User: A tyrosine sits on a helix at the binding site of my target, a CdiI immunity protein domain-containing protein from Desulfurobacteriaceae. What does the starting 93-residue minibinder put against it?

Target: MDYEKEKLFEEKFPFFFSLLGAFAYGVEEGKSDWDIVREEVTDCESARKLLAEIEEFLSNNPAQFEHTISDVANYYFDDTNAFLRWIEQIKRYVETVKRQLCGG

Starting binder: MTEEEKKKIIKIIIKIIKKIEEILLEIIQKIEERLEEEAEEQGIEPEEMLIKNRLQYYSQLKGPPAQILAIIYRILDYIAVILRKIRLKLALL

Here is the predicted structure of the unmutated complex.
């Protein structure tokens, strides 16, 4: 485990890190990725911060954290493209929840 | 109670929660090391087993000592997730 890199990731992206931790347990409860995002993100301000973090993450060499995210979310990715597609899908779910919570 | 007093109390609570998270992380890391040793001794391939879920991976270990340790790992890790959520919510106040 690269706990140093996990710590760095959490310091930069605390709301994103918290969301990823919820995936480790939500799948075992039979929840979809959408259910997990919807249940984890419960207010407008959290949704705004989370979306901003994901956008910054994606603009700054996201592949460097592929292994870290795989460990935190407890989710296996076949390759880097699969990883990036998954992050983009999560971003879309967060955008949807943000619109619902922020009234617009 | 004043808004300034409320904010001071909230900051103290956040610091306490973060300290608890740090202690849990240290314990979780030690438990992970032991569970990885058990997996190696039992001939279970750690990377192959990560396809589904690390928690499920450790739950497949045989023998009561390993099974008890895997349960403790899961409980402590889940508590850390919950504490992180609480701390982040408090930071918005």
């Amino acid at each position: 485990m690269d706990y140093e890199k996990e710590k760095l990731f959490e310091e930069k992206f605390p709301f994103f890190f918290s969301l990823l931790g919820a995936f480790a347990y939500g799948v075992e409860e039979g929840k979809s990725d959408w259910d997990i995002v919807r249940e984890e993100v419960t207010d407008c301000e959290s949704a705004r911060k989370l979306l901003a973090e994901i956008e910054e993450f994606l603009s700054n060499n996201p592949a460097q954290f592929e292994h870290t995210i795989s460990d935190v979310a407890n989710y296996y990715f076949d390759d880097t493209n699969a990883f990036l597609r998954w992050i983009e899908q999560i971003k879309r779910y967060v955008e949807t929840v943000k619109r619902q919570l922020c009234g617009g | 109670m004043t808004e300034e007093e409320k904010k001071k109390i909230i900051k103290i609570i956040i610091k306490i929660i973060k300290k608890i998270e740090e202690i849990l992380l240290e314990i979780i890391q030690k438990i992970e090391e032991r569970l990885e040793e058990e997996a190696e001794e039992q001939g279970i391939e750690p990377e192959e087993m990560l396809i589904k879920n690390r928690l499920q991976y450790y739950s497949q270990l045989k023998g009561p000592p390993a099974q008890i340790l895997a349960i403790i790992y899961r409980i402590l890790d889940y508590i850390a997730v919950i504490l992180r959520k609480i701390r982040l919510k408090l930071a918005l106040l």

Advisor: Binder L55, R74, D77 and Y78 surround that tyrosine, target Y25. Most other contacts come from the binder's third helix. All structures and binding outcomes here are predictions from modelled interfaces, not measurements.

User: Taking each trial against the best design so far, how does L88R change predicted binding?

Advisor: It is predicted to erode binding sharply. Binder L88, on the third helix, rests against target P14 and F15, and with arginine the complex cannot be placed reliably. That nonpolar patch probably accommodates a charge poorly.

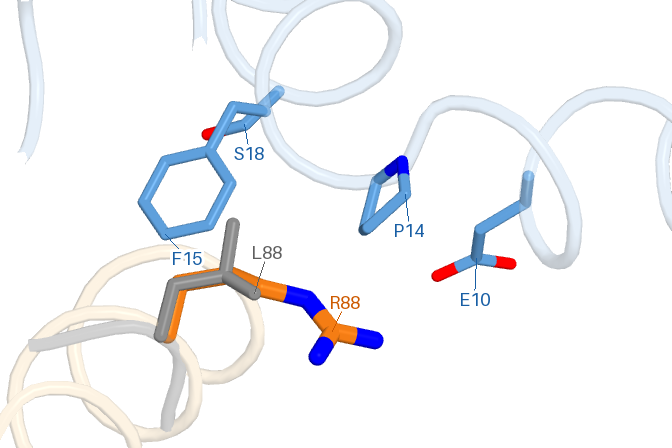
L88R, overlaid on the earlier pose, near target P14 and F15, with the old side chain gray, the new orange and target residues blue. Dashes in these pictures mark polar contacts in a single prediction; some don't hold up in repeat predictions, and the text doesn't count them.

User: Is I51V with R54E expected to bind the target less well?

Advisor: Yes, weaker binding is predicted. Binder I51, in a loop, has no lasting target contact, while R54 on the second helix touches target M1. The variant's binding geometry is uncertain, and this pair cannot tell us which substitution is responsible.

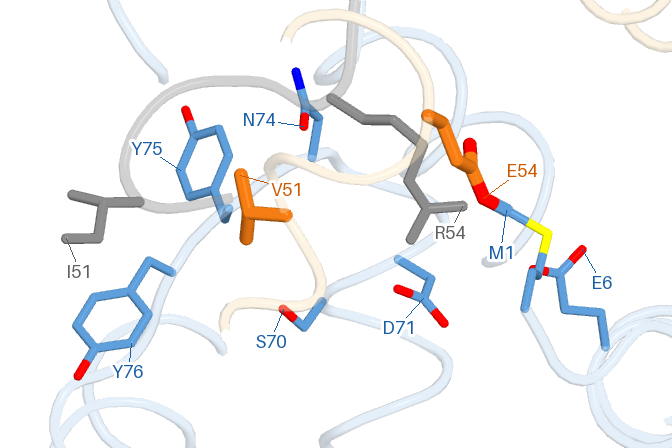
R54E and I51V near target M1, D71 and Y76.

User: Does L92S give better predicted affinity?

Advisor: No, predicted affinity is much poorer. Near the third helix's end, binder L92 nestles among target F15, E45, S46 and K49. Serine yields no dependable pose, probably because it is too small and polar to fill that space.

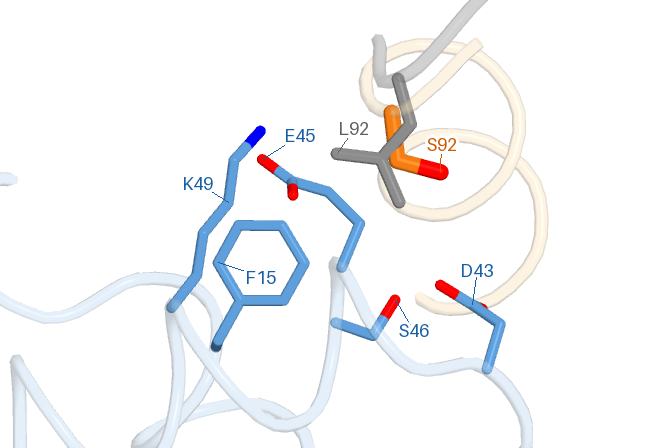
L92S beside target F15, E45, S46 and K49.

User: Is Q56M with R74K a favourable change?

Advisor: No, it is predicted to be unfavourable, with no trustworthy pose. Binder Q56, on the second helix, makes no consistent contact, whereas R74 lies against target Y25 and forms a salt bridge with target E28. Lysine may do both jobs less well, but its effect is not isolated.

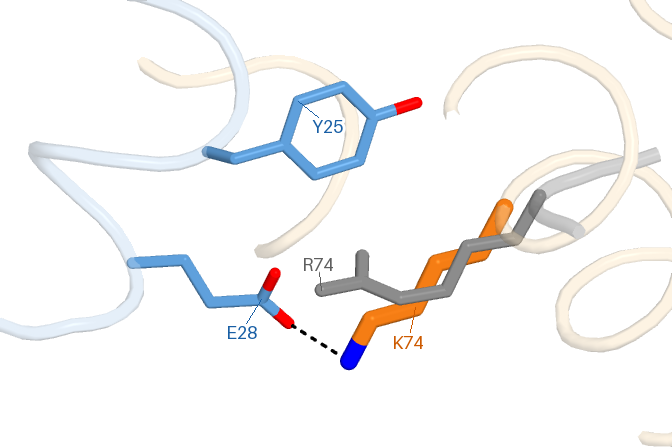
R74K beside target Y25 and E28.

User: Going by the predictions, is R54E alone worth synthesizing for tighter binding?

Advisor: No, it is predicted to bind worse, so the earlier decline does not require I51V. Binder R54 touches target M1, and glutamate again leaves the pose unresolved. An acid may be unwelcome near target D71.

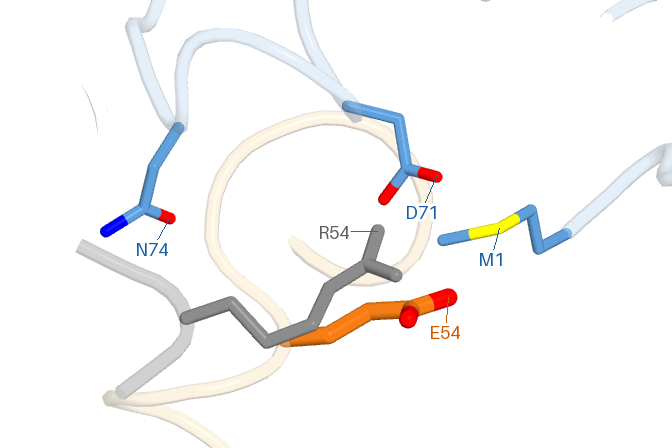
R54E near target M1, D71 and N74.

User: Should I expect K85S to boost binding?

Advisor: Yes, a boost is predicted, and K85S carries forward. This third-helix position trades a salt bridge with target E40 for a hydrogen bond. Binder K89 gains a hydrogen bond to that glutamate's backbone, and binder R54 gains a backbone hydrogen bond with target D71. Other contacts disappear, so the benefit may reflect a wider adjustment more than serine's own bond.

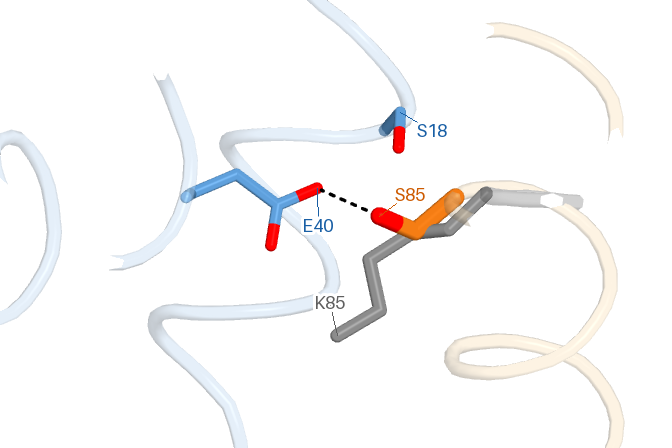
K85S near target S18 and E40.

User: How does E32N with K89R change modelled binding?

Advisor: It erodes predicted binding badly. Binder E32, on the first helix, touches and hydrogen-bonds to target Y3, while K89 bonds to the backbone of target E40. The variant has no convincing pose, and either substitution could be responsible.

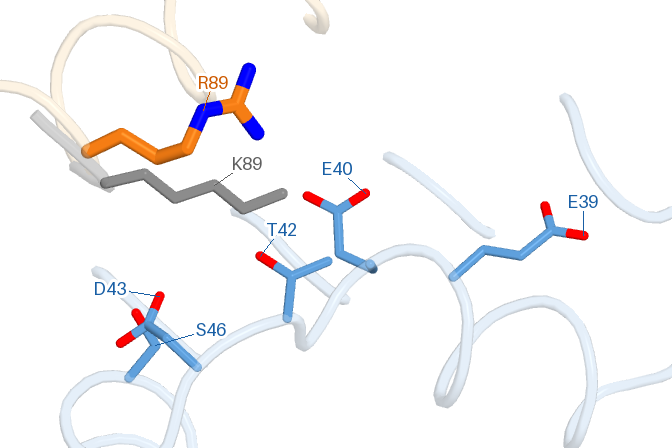
K89R near target E40, T42 and D43.

User: Is E32Y with L92F predicted to bind less well?

Advisor: Yes, much weaker binding is predicted. Binder Y32 abandons target Y3 to touch target M1 and hydrogen-bond to its backbone, while binder F92 keeps leucine's neighbours. Losing that tyrosine contact or crowding the pocket could hurt, but the two cannot be separated here.

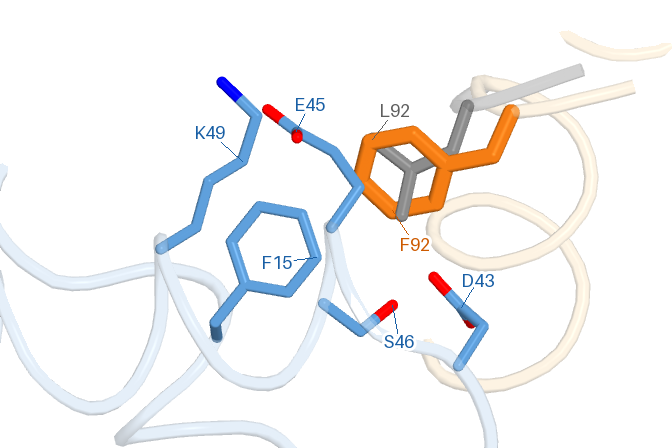
L92F among target F15, E45, S46 and K49.

User: Does M49L with I51G give better computed affinity?

Advisor: Yes, predicted affinity improves, and both substitutions stay. In the binder's loop, position 49 has no persistent target contact and position 51 only grazes target Y76, before and after. These contacts do not explain the gain.

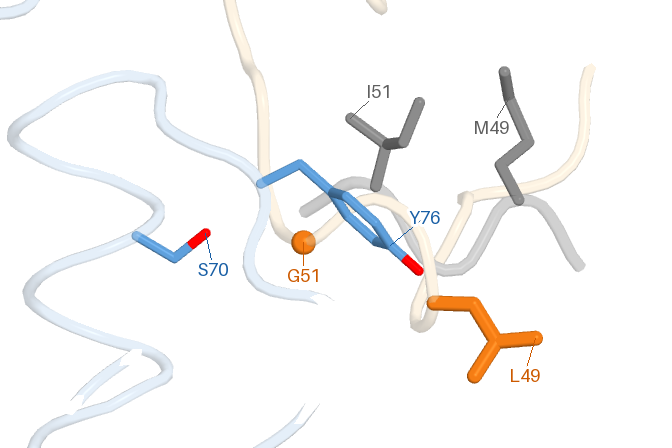
I51G and M49L near target S70 and Y76.

User: Is K62L a favourable change?

Advisor: Yes, it is predicted to be favourable and is kept. Neither residue at this second-helix position engages the target. However, binder L25, L49 and K52 gain contacts with target Y3, Y76 and A24 respectively, while binder N53 and R54 lose some. The effect is presumably indirect, perhaps through how the helices settle.

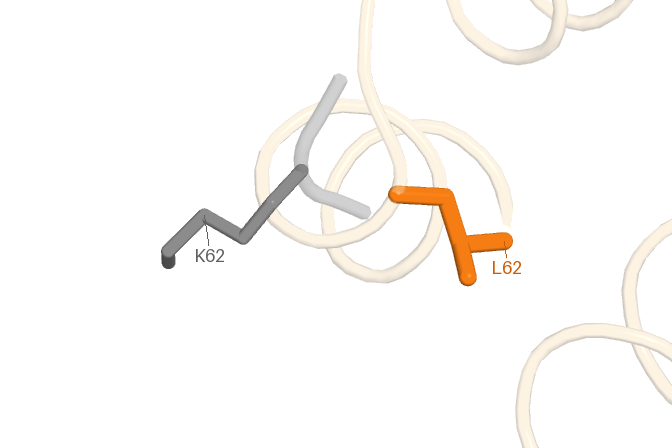
K62L, with no target residue close enough to draw.

User: Do the predictions make E32K worth synthesizing for tighter binding?

Advisor: No, weaker binding is predicted. Lysine touches target M1 and Y3 but loses glutamate's hydrogen bond to the tyrosine. That suggests the binder benefits from a hydrogen-bond acceptor here.

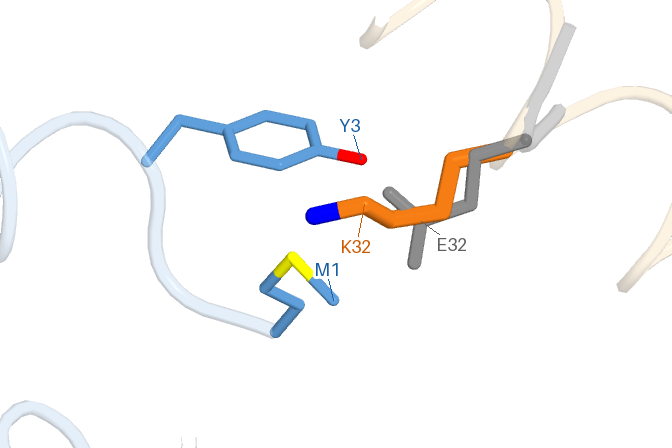
E32K beside target M1 and Y3.

User: Should I expect L50I with S85D to boost binding?

Advisor: No, expect a decline. Binder loop position 50 goes from brushing target N74 to contacting target S70, D71 and Y76, while binder L49 loses that tyrosine. Binder D85 replaces serine's hydrogen bond with a negative charge beside target E40. Repulsion is plausible, though neither substitution is isolated.

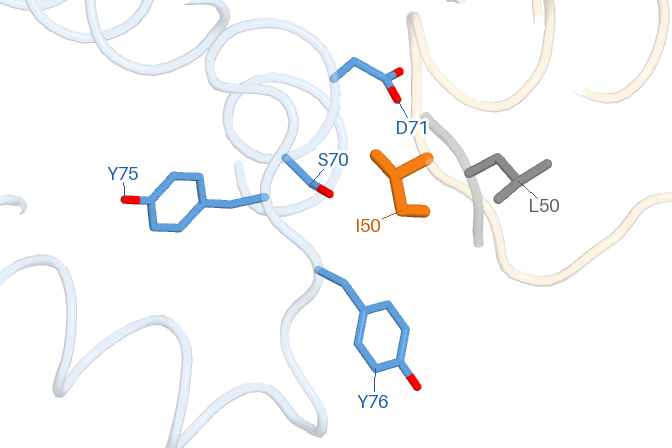
L50I near target S70, D71 and Y76.

User: How is E48K with Y78K expected to change binding?

Advisor: It boosts predicted binding, and both join the best design so far. Binder loop position 48 stays out of steady contact. Binder K78 still lies against target Y25, and a salt bridge with target E29 replaces the old hydrogen bond. Added positive charge may suit this acidic surface, but the credit belongs to the pair.

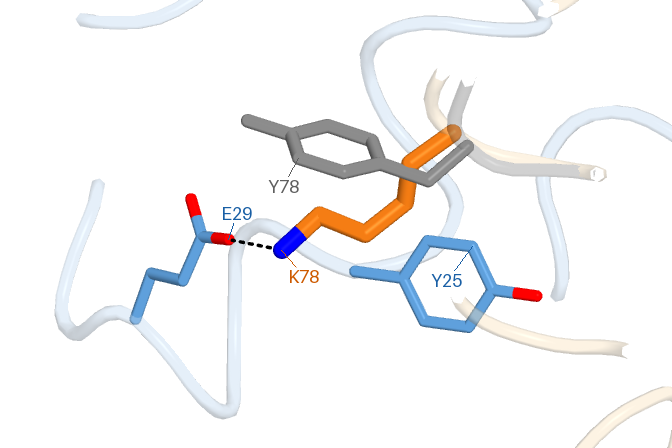
Y78K beside target Y25 and E29.

User: Is the reversal S85K expected to bind less well?

Advisor: No, comparable binding is predicted, so serine stays. By now binder S85 only skims target S18 and E40. Lysine restores the salt bridge, but binder K89 loses its bond to the backbone of target E40. These may offset each other, and serine's earlier advantage seems to depend on the surrounding design.

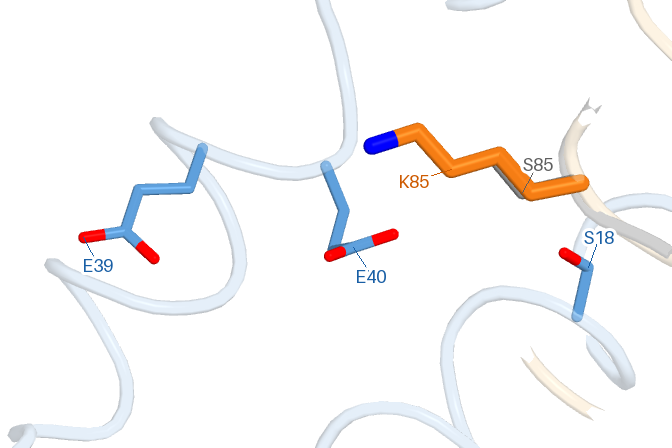
S85K near target S18 and E40.

User: Does L92I give better modelled affinity?

Advisor: No, predicted affinity is about equal, and leucine remains. Isoleucine meets the same target residues, F15, E45, S46 and K49, suggesting that a similarly sized hydrophobic side chain suffices.

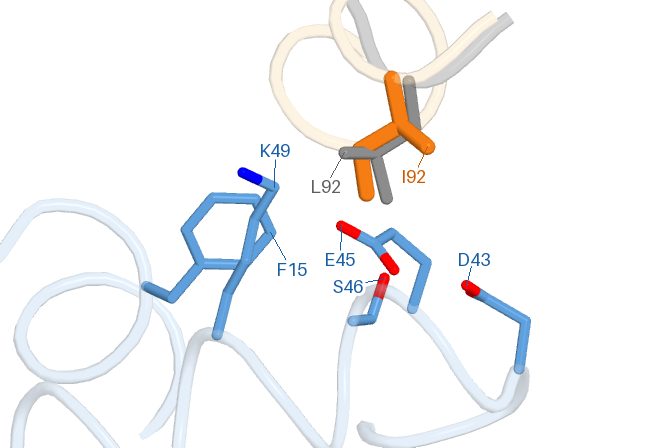
L92I among target F15, E45, S46 and K49.

User: Is E32V a favourable change?

Advisor: No, it is predicted to be unfavourable. Valine scarcely reaches target M1 and Y3 and cannot make glutamate's hydrogen bond to the tyrosine, a loss shared with lysine. Binder K89 also loses a hydrogen bond to target T42.

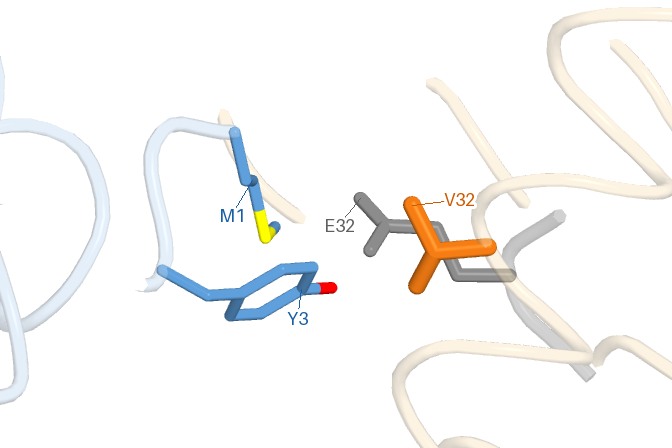
E32V near target M1 and Y3.

User: Which design comes out best, and what does this target want?

Advisor: The best carries E48K, M49L, I51G, K62L, Y78K and K85S. It has a confidently modelled interface and is predicted to bind far better than the start.

Final binder: MTEEEKKKIIKIIIKIIKKIEEILLEIIQKIEERLEEEAEEQGIEPEKLLGKNRLQYYSQLLGPPAQILAIIYRILDKIAVILRSIRLKLALL

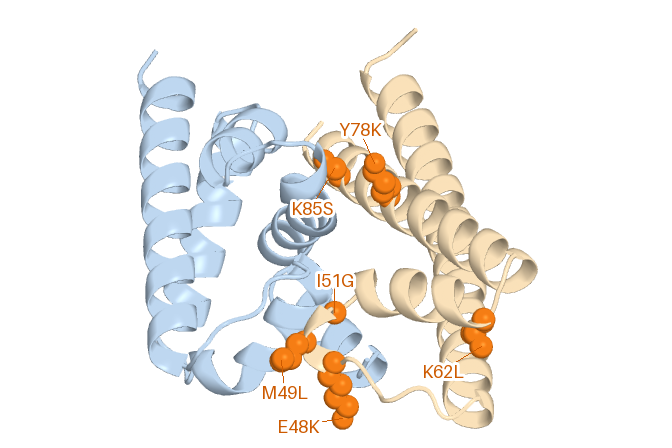
The final complex, with the target pale blue, the binder pale orange and side chains that differ from the start as orange spheres.

The predictions favour a third helix offering medium-sized hydrophobic side chains to the patch around target F15: leucine at binder 88, and leucine or isoleucine at 92. Around target Y25, binder D77 supplies a hydrogen bond, while R74 and K78 cover the ring and pair with target E28 and E29. Binder R84 and R87 pair with target E10, though neither is varied here.

At the edges, the predictions favour glutamate at binder 32 for its hydrogen bond to target Y3, and accept serine or lysine at binder 85. Binder positions with little direct contact, including 62, can matter too.

They disfavour arginine at binder 88, serine at 92, glutamate at 54, and lysine or valine at 32. An acid at binder 85, facing target E40, also looks risky, although that evidence comes only from a paired substitution.